# Mutations in a minibinder against an IstB-like ATP-binding protein domain

The target was a bacterial IstB-like ATP-binding protein domain-containing protein.

Target sequence: MGMASRKHFEQAATSIAALGRSELKRRIKNFRGRFRLDFTEDYLNDLSVDRLRHILLAALINAKAHG

Starting binder sequence: SPEELDEELADYLYQVIVLIAGEYFDSPEDIMEFMMALSENPEDNIYEILRVLKNYGISAEEFREFLKHVNLPKEDVEALVRMYEEVLEEGQ

Structure prediction before any mutation:
């Protein structure tokens, strides 16, 4: 993992940590990469805020890796 | 072969990967490590991705449970689970 990739990861993690539940859900549901994140509403509503943050972070990392 | 890889199944598999990363790991660093292991292959090879999941100890039952949280056709659920069961049986 290069210096640029780690810096991007750290910036993303920091930015995401400031987001609340409603904004996290909105960003996951509106995520635009090679494919959409079409998760069930019941699942998203049952997750903790920390798990929502981790999901959004993973989605951002995946989008970077695959363009 | 990579050329015969179903792009639809790969797209659903990557959605499940995002869920696994968000649920299985307790730190952003562990999430990054998991996602980097998946990106070591420059092509979208479903079987290679599934082998990474096997190495992390994810059971076929757990994999199917994650698939329930993605809106995909039942036939695609069964196809992905069958492929993962094949991977889990390798070397037995």
């Amino acid at each position: 993992m290069g210096m640029a990739s780690r810096k991007h990861f750290e910036q993303a993690a920091t930015s995401i940590a400031a987001l609340g539940r409603s904004e996290l859900k909105r960003r996951i549901k509106n995520f635009r990469g090679r494919f959409r994140l079409d998760f069930t509403e019941d699942y998203l509503n049952d997750l903790s805020v920390d798990r929502l943050r981790h999901i959004l972070l993973a989605a951002l990392i995946n989008a970077k890796a695959h363009g | 072969s990579p050329e015969e890889l179903d792009e639809e199944l790969a797209d659903y598999l990557y959605q499940v990967i995002v869920l696994i990363a968000g649920e299985y790991f307790d730190s952003p660093e562990d999430i990054m490590e998991f996602m980097m292991a998946l990106s070591e292959n420059p092509e979208d090879n479903i079987y290679e991705i599934l082998r990474v999941l096997k190495n992390y100890g994810i059971s076929a039952e757990e994999f199917r449970e994650f698939l329930k949280h993605v809106n995909l056709p039942k036939e695609d659920v069964e196809a992905l689970v069958r492929m993962y069961e094949e991977v889990l049986e390798e070397g037995q």

All structures and binding effects were predicted by evaluating computer models of the interface, and none was measured.

## G22P

Binder Gly22, in helix 1, hydrogen-bonded through its backbone to target Arg51. The G22P change was predicted to hurt binding. Proline reached target His54 and Ile55, but binder positions 22 and 25 lost their backbone bonds to Arg51. Binder Glu23 also left target Tyr43 for a salt bridge with Arg51. The rigid ring probably distorted the end of the helix.

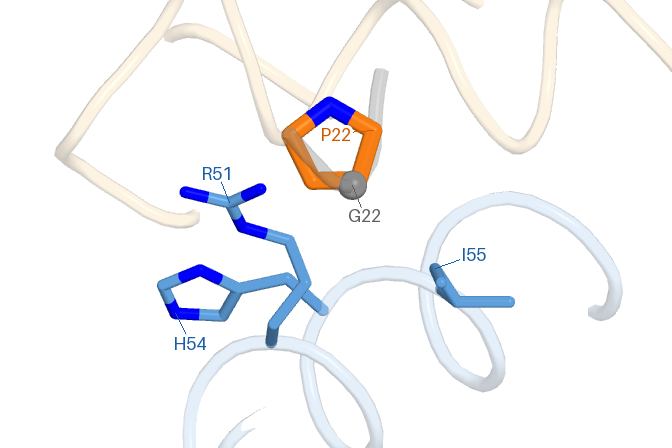
G22P with target Arg51, His54 and Ile55, showing the old side chain in gray, the new one in orange and target residues in blue. The close-ups each come from a single predicted structure, whose polar contacts are dashed; the text follows the consensus of the predictions, so the two can differ.

## M32A

Binder Met32, in helix 2, lay against target Phe9 and Ile61. Relative to the parent, the best design so far, M32A gave an equivalent predicted binder. Alanine kept the Phe9 contact and lost Ile61, suggesting that the flexible methionine had gained little from its extra reach.

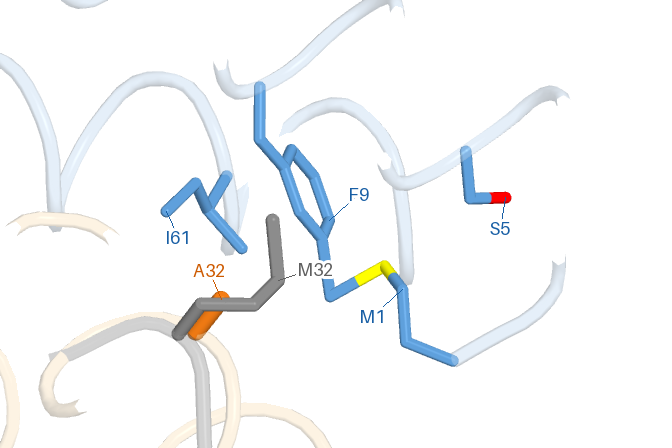
M32A with target Met1, Ser5, Phe9 and Ile61.

## H69Y

Binder His69, in helix 4, rested against target Tyr43 and shared a backbone hydrogen bond with target Thr40. The predicted effect of H69Y on binding, judged against the parent, was a large reduction. Tyrosine retained both interactions, so the contacts did not explain the loss. The larger ring may have fitted poorly.

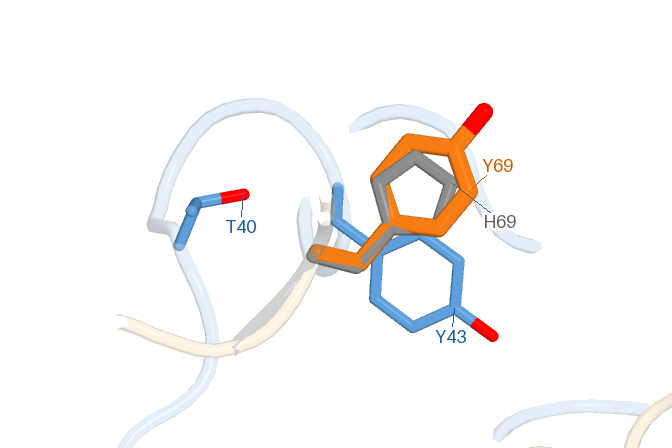
H69Y with target Thr40 and Tyr43.

## Q15K

Binder Gln15, in helix 1, touched target Phe35 and Leu37 and hydrogen-bonded to the backbone of target Arg36 and Asp38. The Q15K change weakened predicted binding. Lysine kept Phe35 and formed a salt bridge with Asp38, but lost Leu37 and both backbone bonds. The bond between binder His69 and target Thr40 also disappeared. An amide can both donate and accept hydrogen bonds, which probably suited this target loop better than a positive charge.

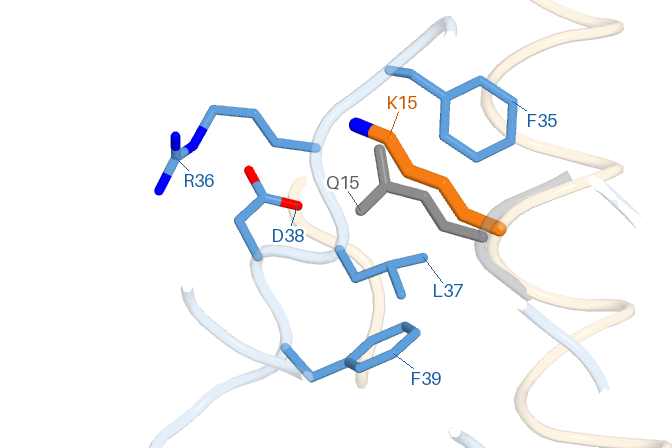
Q15K with target Phe35, Arg36, Leu37, Asp38 and Phe39.

## D44N

Binder Asp44, in a loop, formed a salt bridge with target Arg34. D44N left the design comparable to the parent in predicted binding. The uncharged asparagine made no lasting contact with the target, implying that the bridge had contributed little, as is common for charge pairs exposed to water.

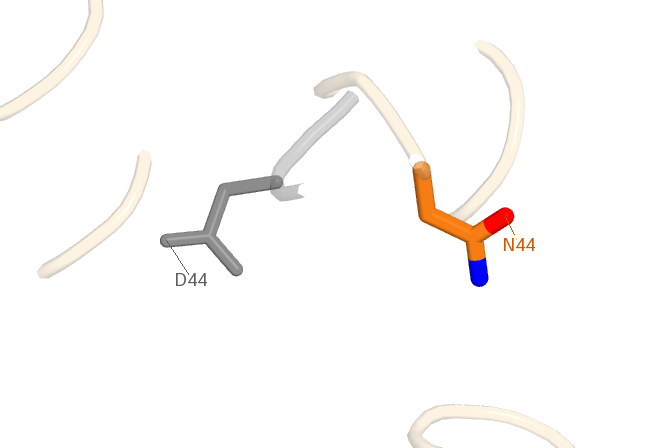
D44N, with the old binder superimposed on the new pose and no target residue near enough to draw.

## E23F

Binder Glu23, in helix 1, lay against target Tyr43 and hydrogen-bonded to it. The computed effect of E23F was a reduction in binding. Phenylalanine lost both interactions, and position 23 instead made a backbone bond to target Arg51. Its ring evidently found no packing to replace the carboxylate's contribution.

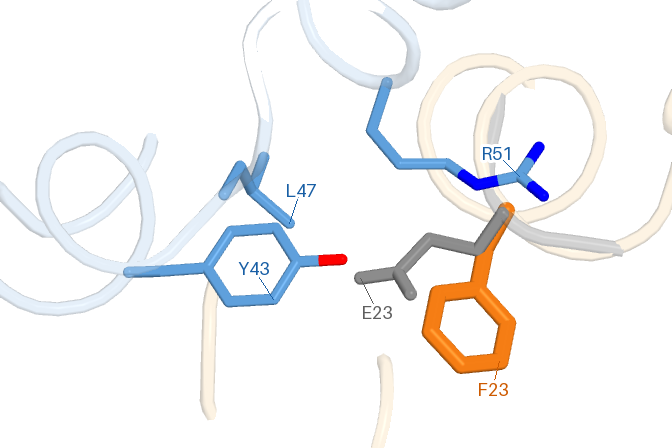
E23F with target Tyr43, Leu47 and Arg51.

## E23P

This variant put proline in place of the same binder Glu23, the partner of target Tyr43. The change was predicted to hurt binding greatly. The modelled complex was too uncertain for contacts to be assigned. Proline removed the carboxylate and may also have disrupted the backbone where the binder met target Arg51.

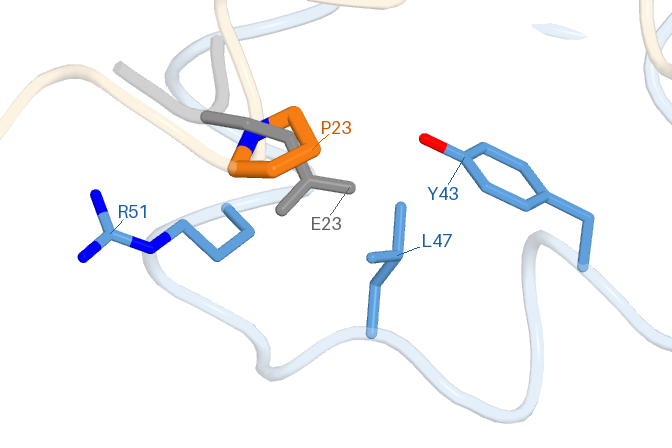
E23P with target Tyr43, Leu47 and Arg51.

## M32I

Binder Met32, which contacted target Phe9 and Ile61, was here replaced by isoleucine. Relative to the parent, M32I made a better predicted binder, and the variant became the new parent. Isoleucine kept both contacts and added target Arg6 and Glu10. Nearby, binder Pro28 shifted from target Leu57 to Ala13, and binder Met35 gained target Ala58. Since alanine had been neutral, the benefit probably came from a branched, less flexible shape that fitted between the target helices.

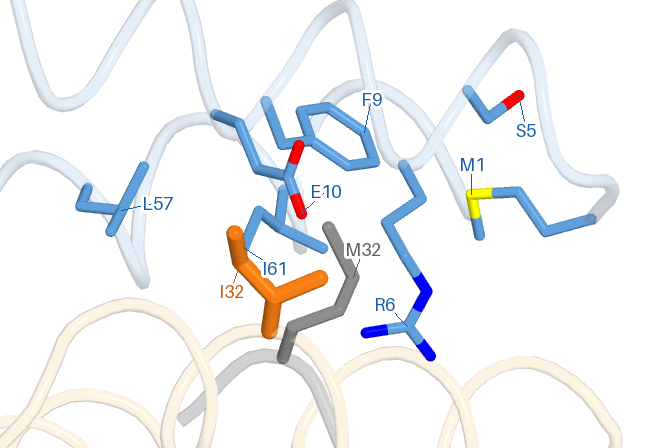
M32I with target Met1, Ser5, Arg6, Phe9, Glu10, Leu57 and Ile61.

## D26E

Binder Asp26, in the loop after helix 1, formed a salt bridge with target Arg51. The predicted effect of D26E on binding was neutral. Glutamate preserved the bridge, suggesting that the long arginine side chain could accommodate either acid.

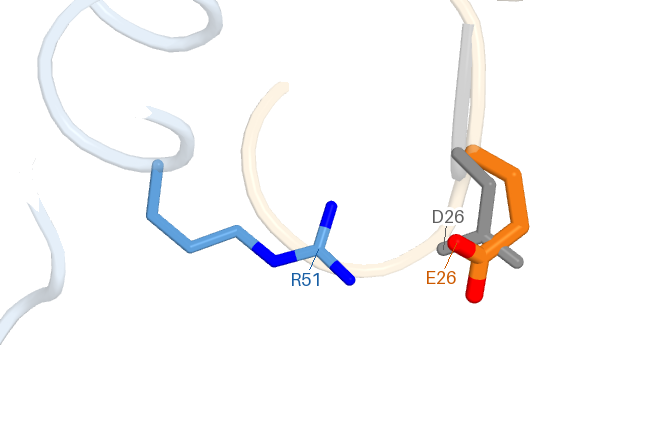
D26E with target Arg51.

## V70N

Binder Val70, in the loop after helix 4, sat against target Phe39. The V70N change hurt binding in the model. Asparagine still touched Phe39, while binder Ile32 lost its contact with target Arg6. A polar amide was probably a poorer partner for the aromatic ring than the hydrophobic valine.

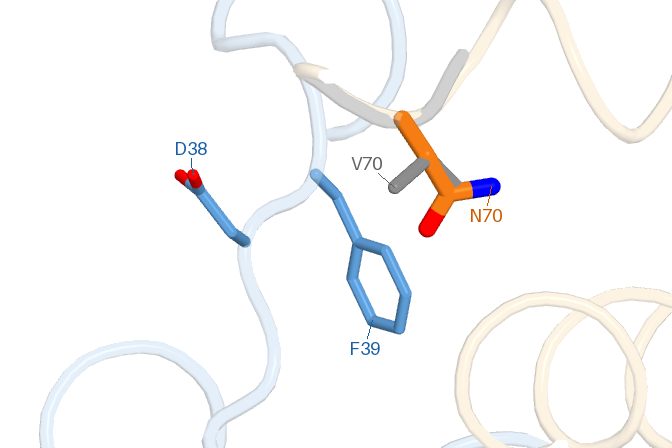
V70N with target Asp38 and Phe39.

## M36L

Binder Met36, in helix 2, contacted target Met1 and Arg6 in the parent. M36L produced a binder predicted to be equivalent. Leucine made the same contacts, so either hydrophobic side chain appeared sufficient beside the target's N-terminus.

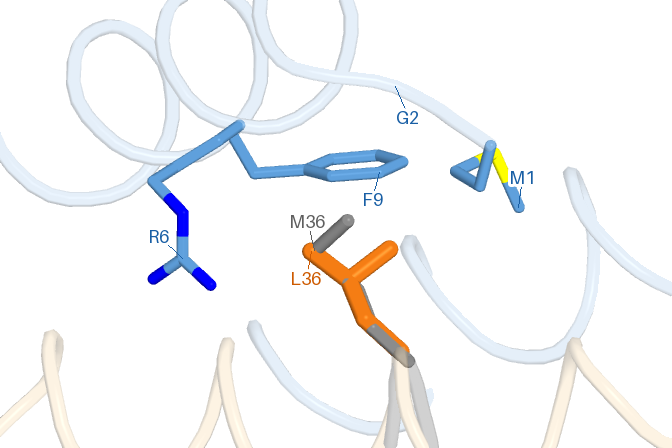
M36L with target Met1, Gly2, Arg6 and Phe9.

## E23K

This mutation reversed the charge of binder Glu23, which still hydrogen-bonded to target Tyr43. Its computed effect on binding, judged against the parent, was a reduction. Like phenylalanine, lysine lost Tyr43 and left only a backbone bond to target Arg51. Losing the acid was the likely shared cause, and a positive charge near Arg51 may have added repulsion.

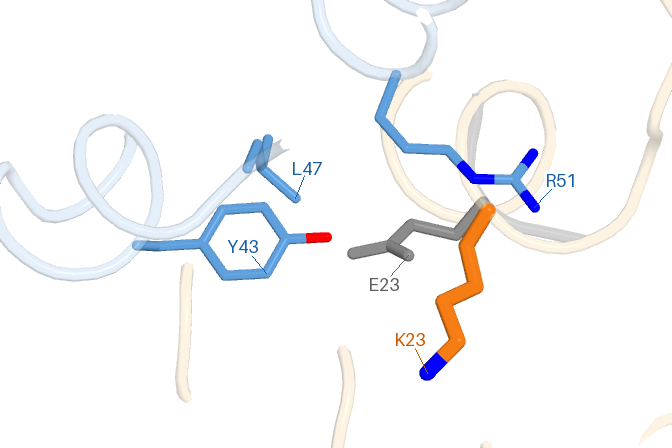
E23K with target Tyr43, Leu47 and Arg51.

## V18I

Binder Val18, in helix 1, faced target Phe39, Ile55, Ala58 and Ala59. The V18I change was predicted to help binding, and it was carried forward alongside M32I in the new parent. Isoleucine retained Ile55 and both alanines, gave up Phe39 and reached target Asn62. The additional carbon probably filled space that the two small alanines left open on the target helix.

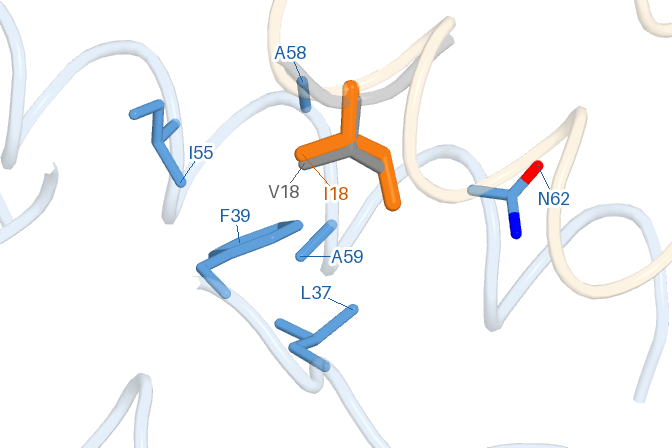
V18I with target Leu37, Phe39, Ile55, Ala58, Ala59 and Asn62.

## I31V

Binder Ile31, in helix 2, touched target His54, Leu57 and Ala58. Relative to the parent, I31V yielded a similar predicted binder. Valine held all three contacts, and binder Ile32 also reached Leu57. The smaller branched side chain seemed adequate to cover this patch.

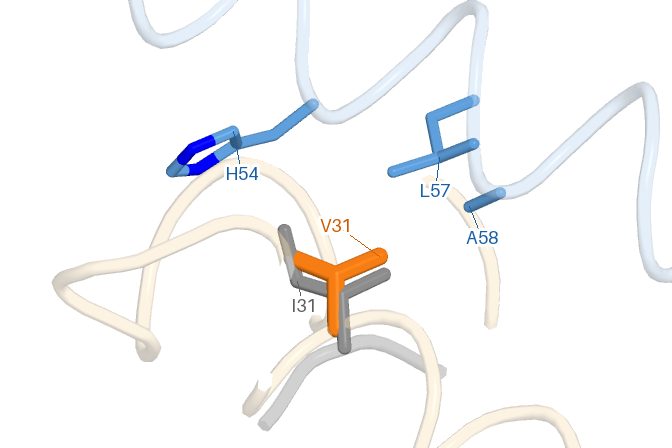
I31V with target His54, Leu57 and Ala58.

## A10L

Binder Ala10, in helix 1, had no persistent contact with the target. The modelled effect of A10L on binding was neutral. Leucine only grazed target Arg34 and probably buried too little surface to matter.

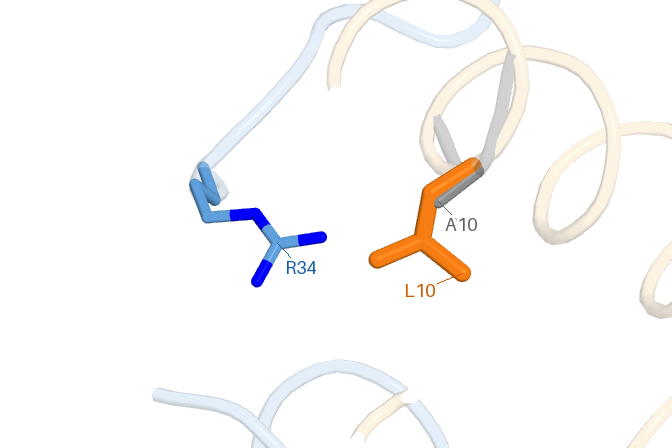
A10L with target Arg34.

## G22A

Binder Gly22, with its backbone bond to target Arg51, was this time changed to alanine. The change was predicted to be neutral for binding. Alanine touched target His54 and Ile55, as proline had, but preserved the Arg51 bond, which may explain why it was tolerated.

Binder Ile18 lost target Asn62, and binder Glu23 lost its hydrogen bond to target Tyr43. The new packing may have offset these losses, or that bond may have been only part of the value of Glu23.

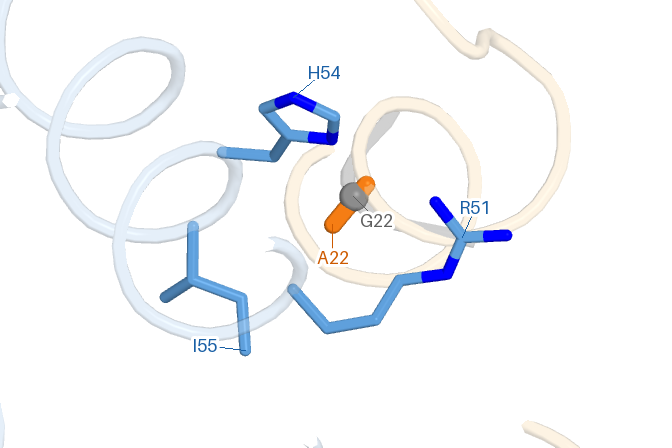
G22A with target Arg51, His54 and Ile55.

## D11S

Binder Asp11, in helix 1, lay against target Phe35 and formed a salt bridge with target Arg34. D11S made the design an equivalent binder by prediction. Serine kept Phe35 and lost the bridge. As with D44N, a single charge pair with Arg34 appeared dispensable.

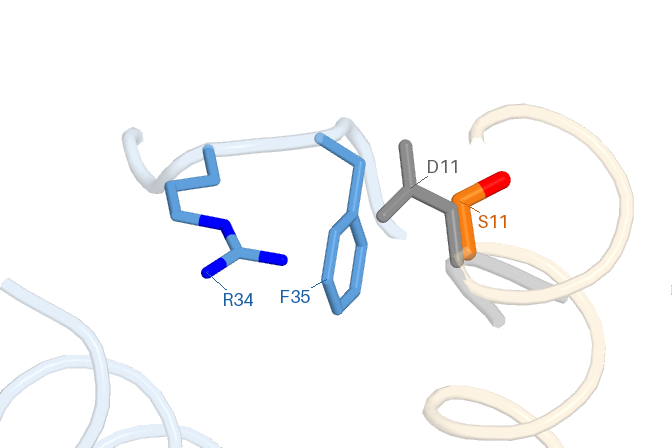
D11S with target Arg34 and Phe35.

## L50M

Binder Leu50, in helix 3, did not consistently touch the target. The expected effect of L50M on binding, judged against the parent, was neutral. Methionine also stayed clear of the target, consistent with a conservative exchange outside the interface.

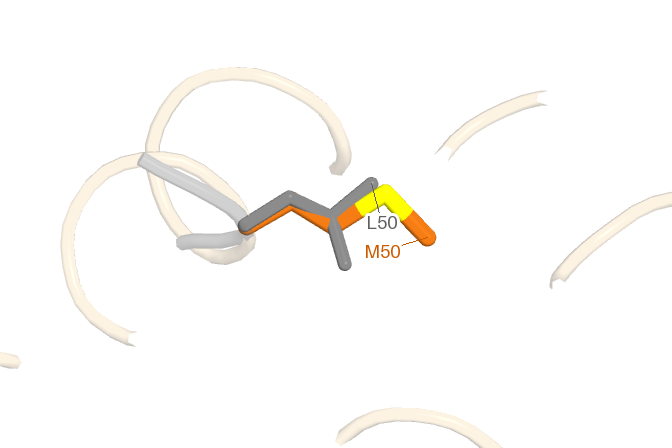
L50M, with no target residue near enough to draw.

## D26E with V18I/M32I

Binder Asp26, still paired with target Arg51, was again replaced by glutamate, now in the parent carrying both isoleucines. The change was neutral for predicted binding. The salt bridge persisted, again suggesting that the length of the acid mattered little.

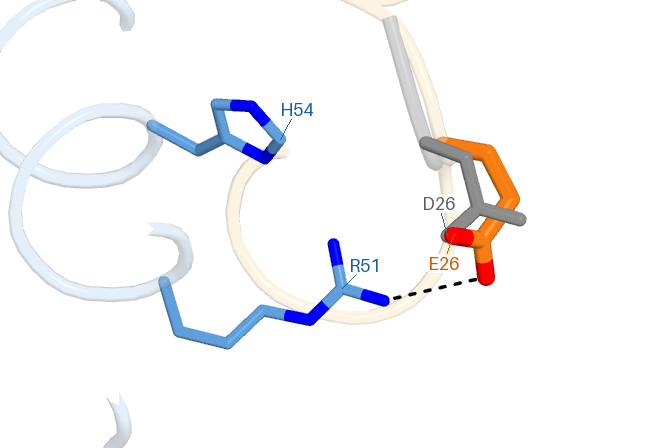
D26E with target Arg51 and His54.

## Final design

The best design was V18I/M32I. It was predicted to bind far better than the starting design, and its interface was modelled with confidence.

Final binder sequence: SPEELDEELADYLYQVIILIAGEYFDSPEDIIEFMMALSENPEDNIYEILRVLKNYGISAEEFREFLKHVNLPKEDVEALVRMYEEVLEEGQ

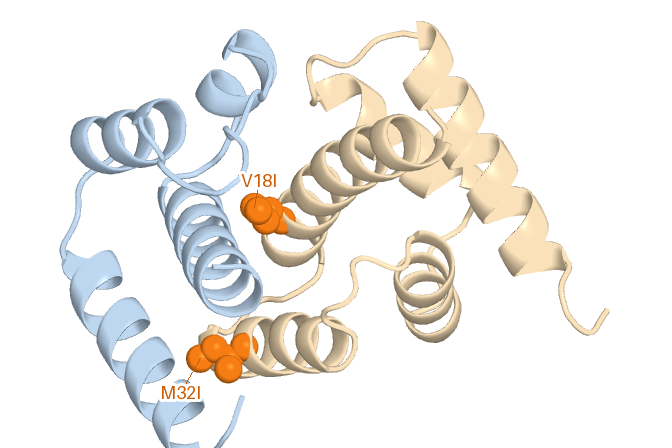
The final complex, with the target in pale blue, the binder in pale orange and side chains that differ from the start as orange spheres.

## What the target favored

The predictions favored closely fitting, branched hydrophobic side chains against the target helices. Isoleucine was the best residue tested at binder position 18, over target Ile55, Ala58, Ala59 and Asn62, and at position 32, against target Arg6, Phe9, Glu10 and Ile61. Binder position 31 accepted isoleucine or valine, and position 36 methionine or leucine. Binder Tyr14, Leu19, Pro28 and Met35 added packing but were not varied.

Along the target stretch from Phe35 to Tyr43, the models favored binder Gln15 for hydrogen bonds to the backbone, Val70 as a nonpolar partner for Phe39, and His69 and Glu23 beside Tyr43. Binder Asn71, which was not varied, also bonded to target Asp38. Around target Arg51, they accepted glycine or alanine at binder position 22 and either acid at 26. The salt bridges to target Arg34 could each be removed singly, and mutations at binder positions 10 and 50 offered no predicted gain.

The predictions argued against proline at binder position 22, lysine at 15, asparagine at 70, and phenylalanine or lysine at 23. The largest predicted losses came from proline at 23 and tyrosine at 69.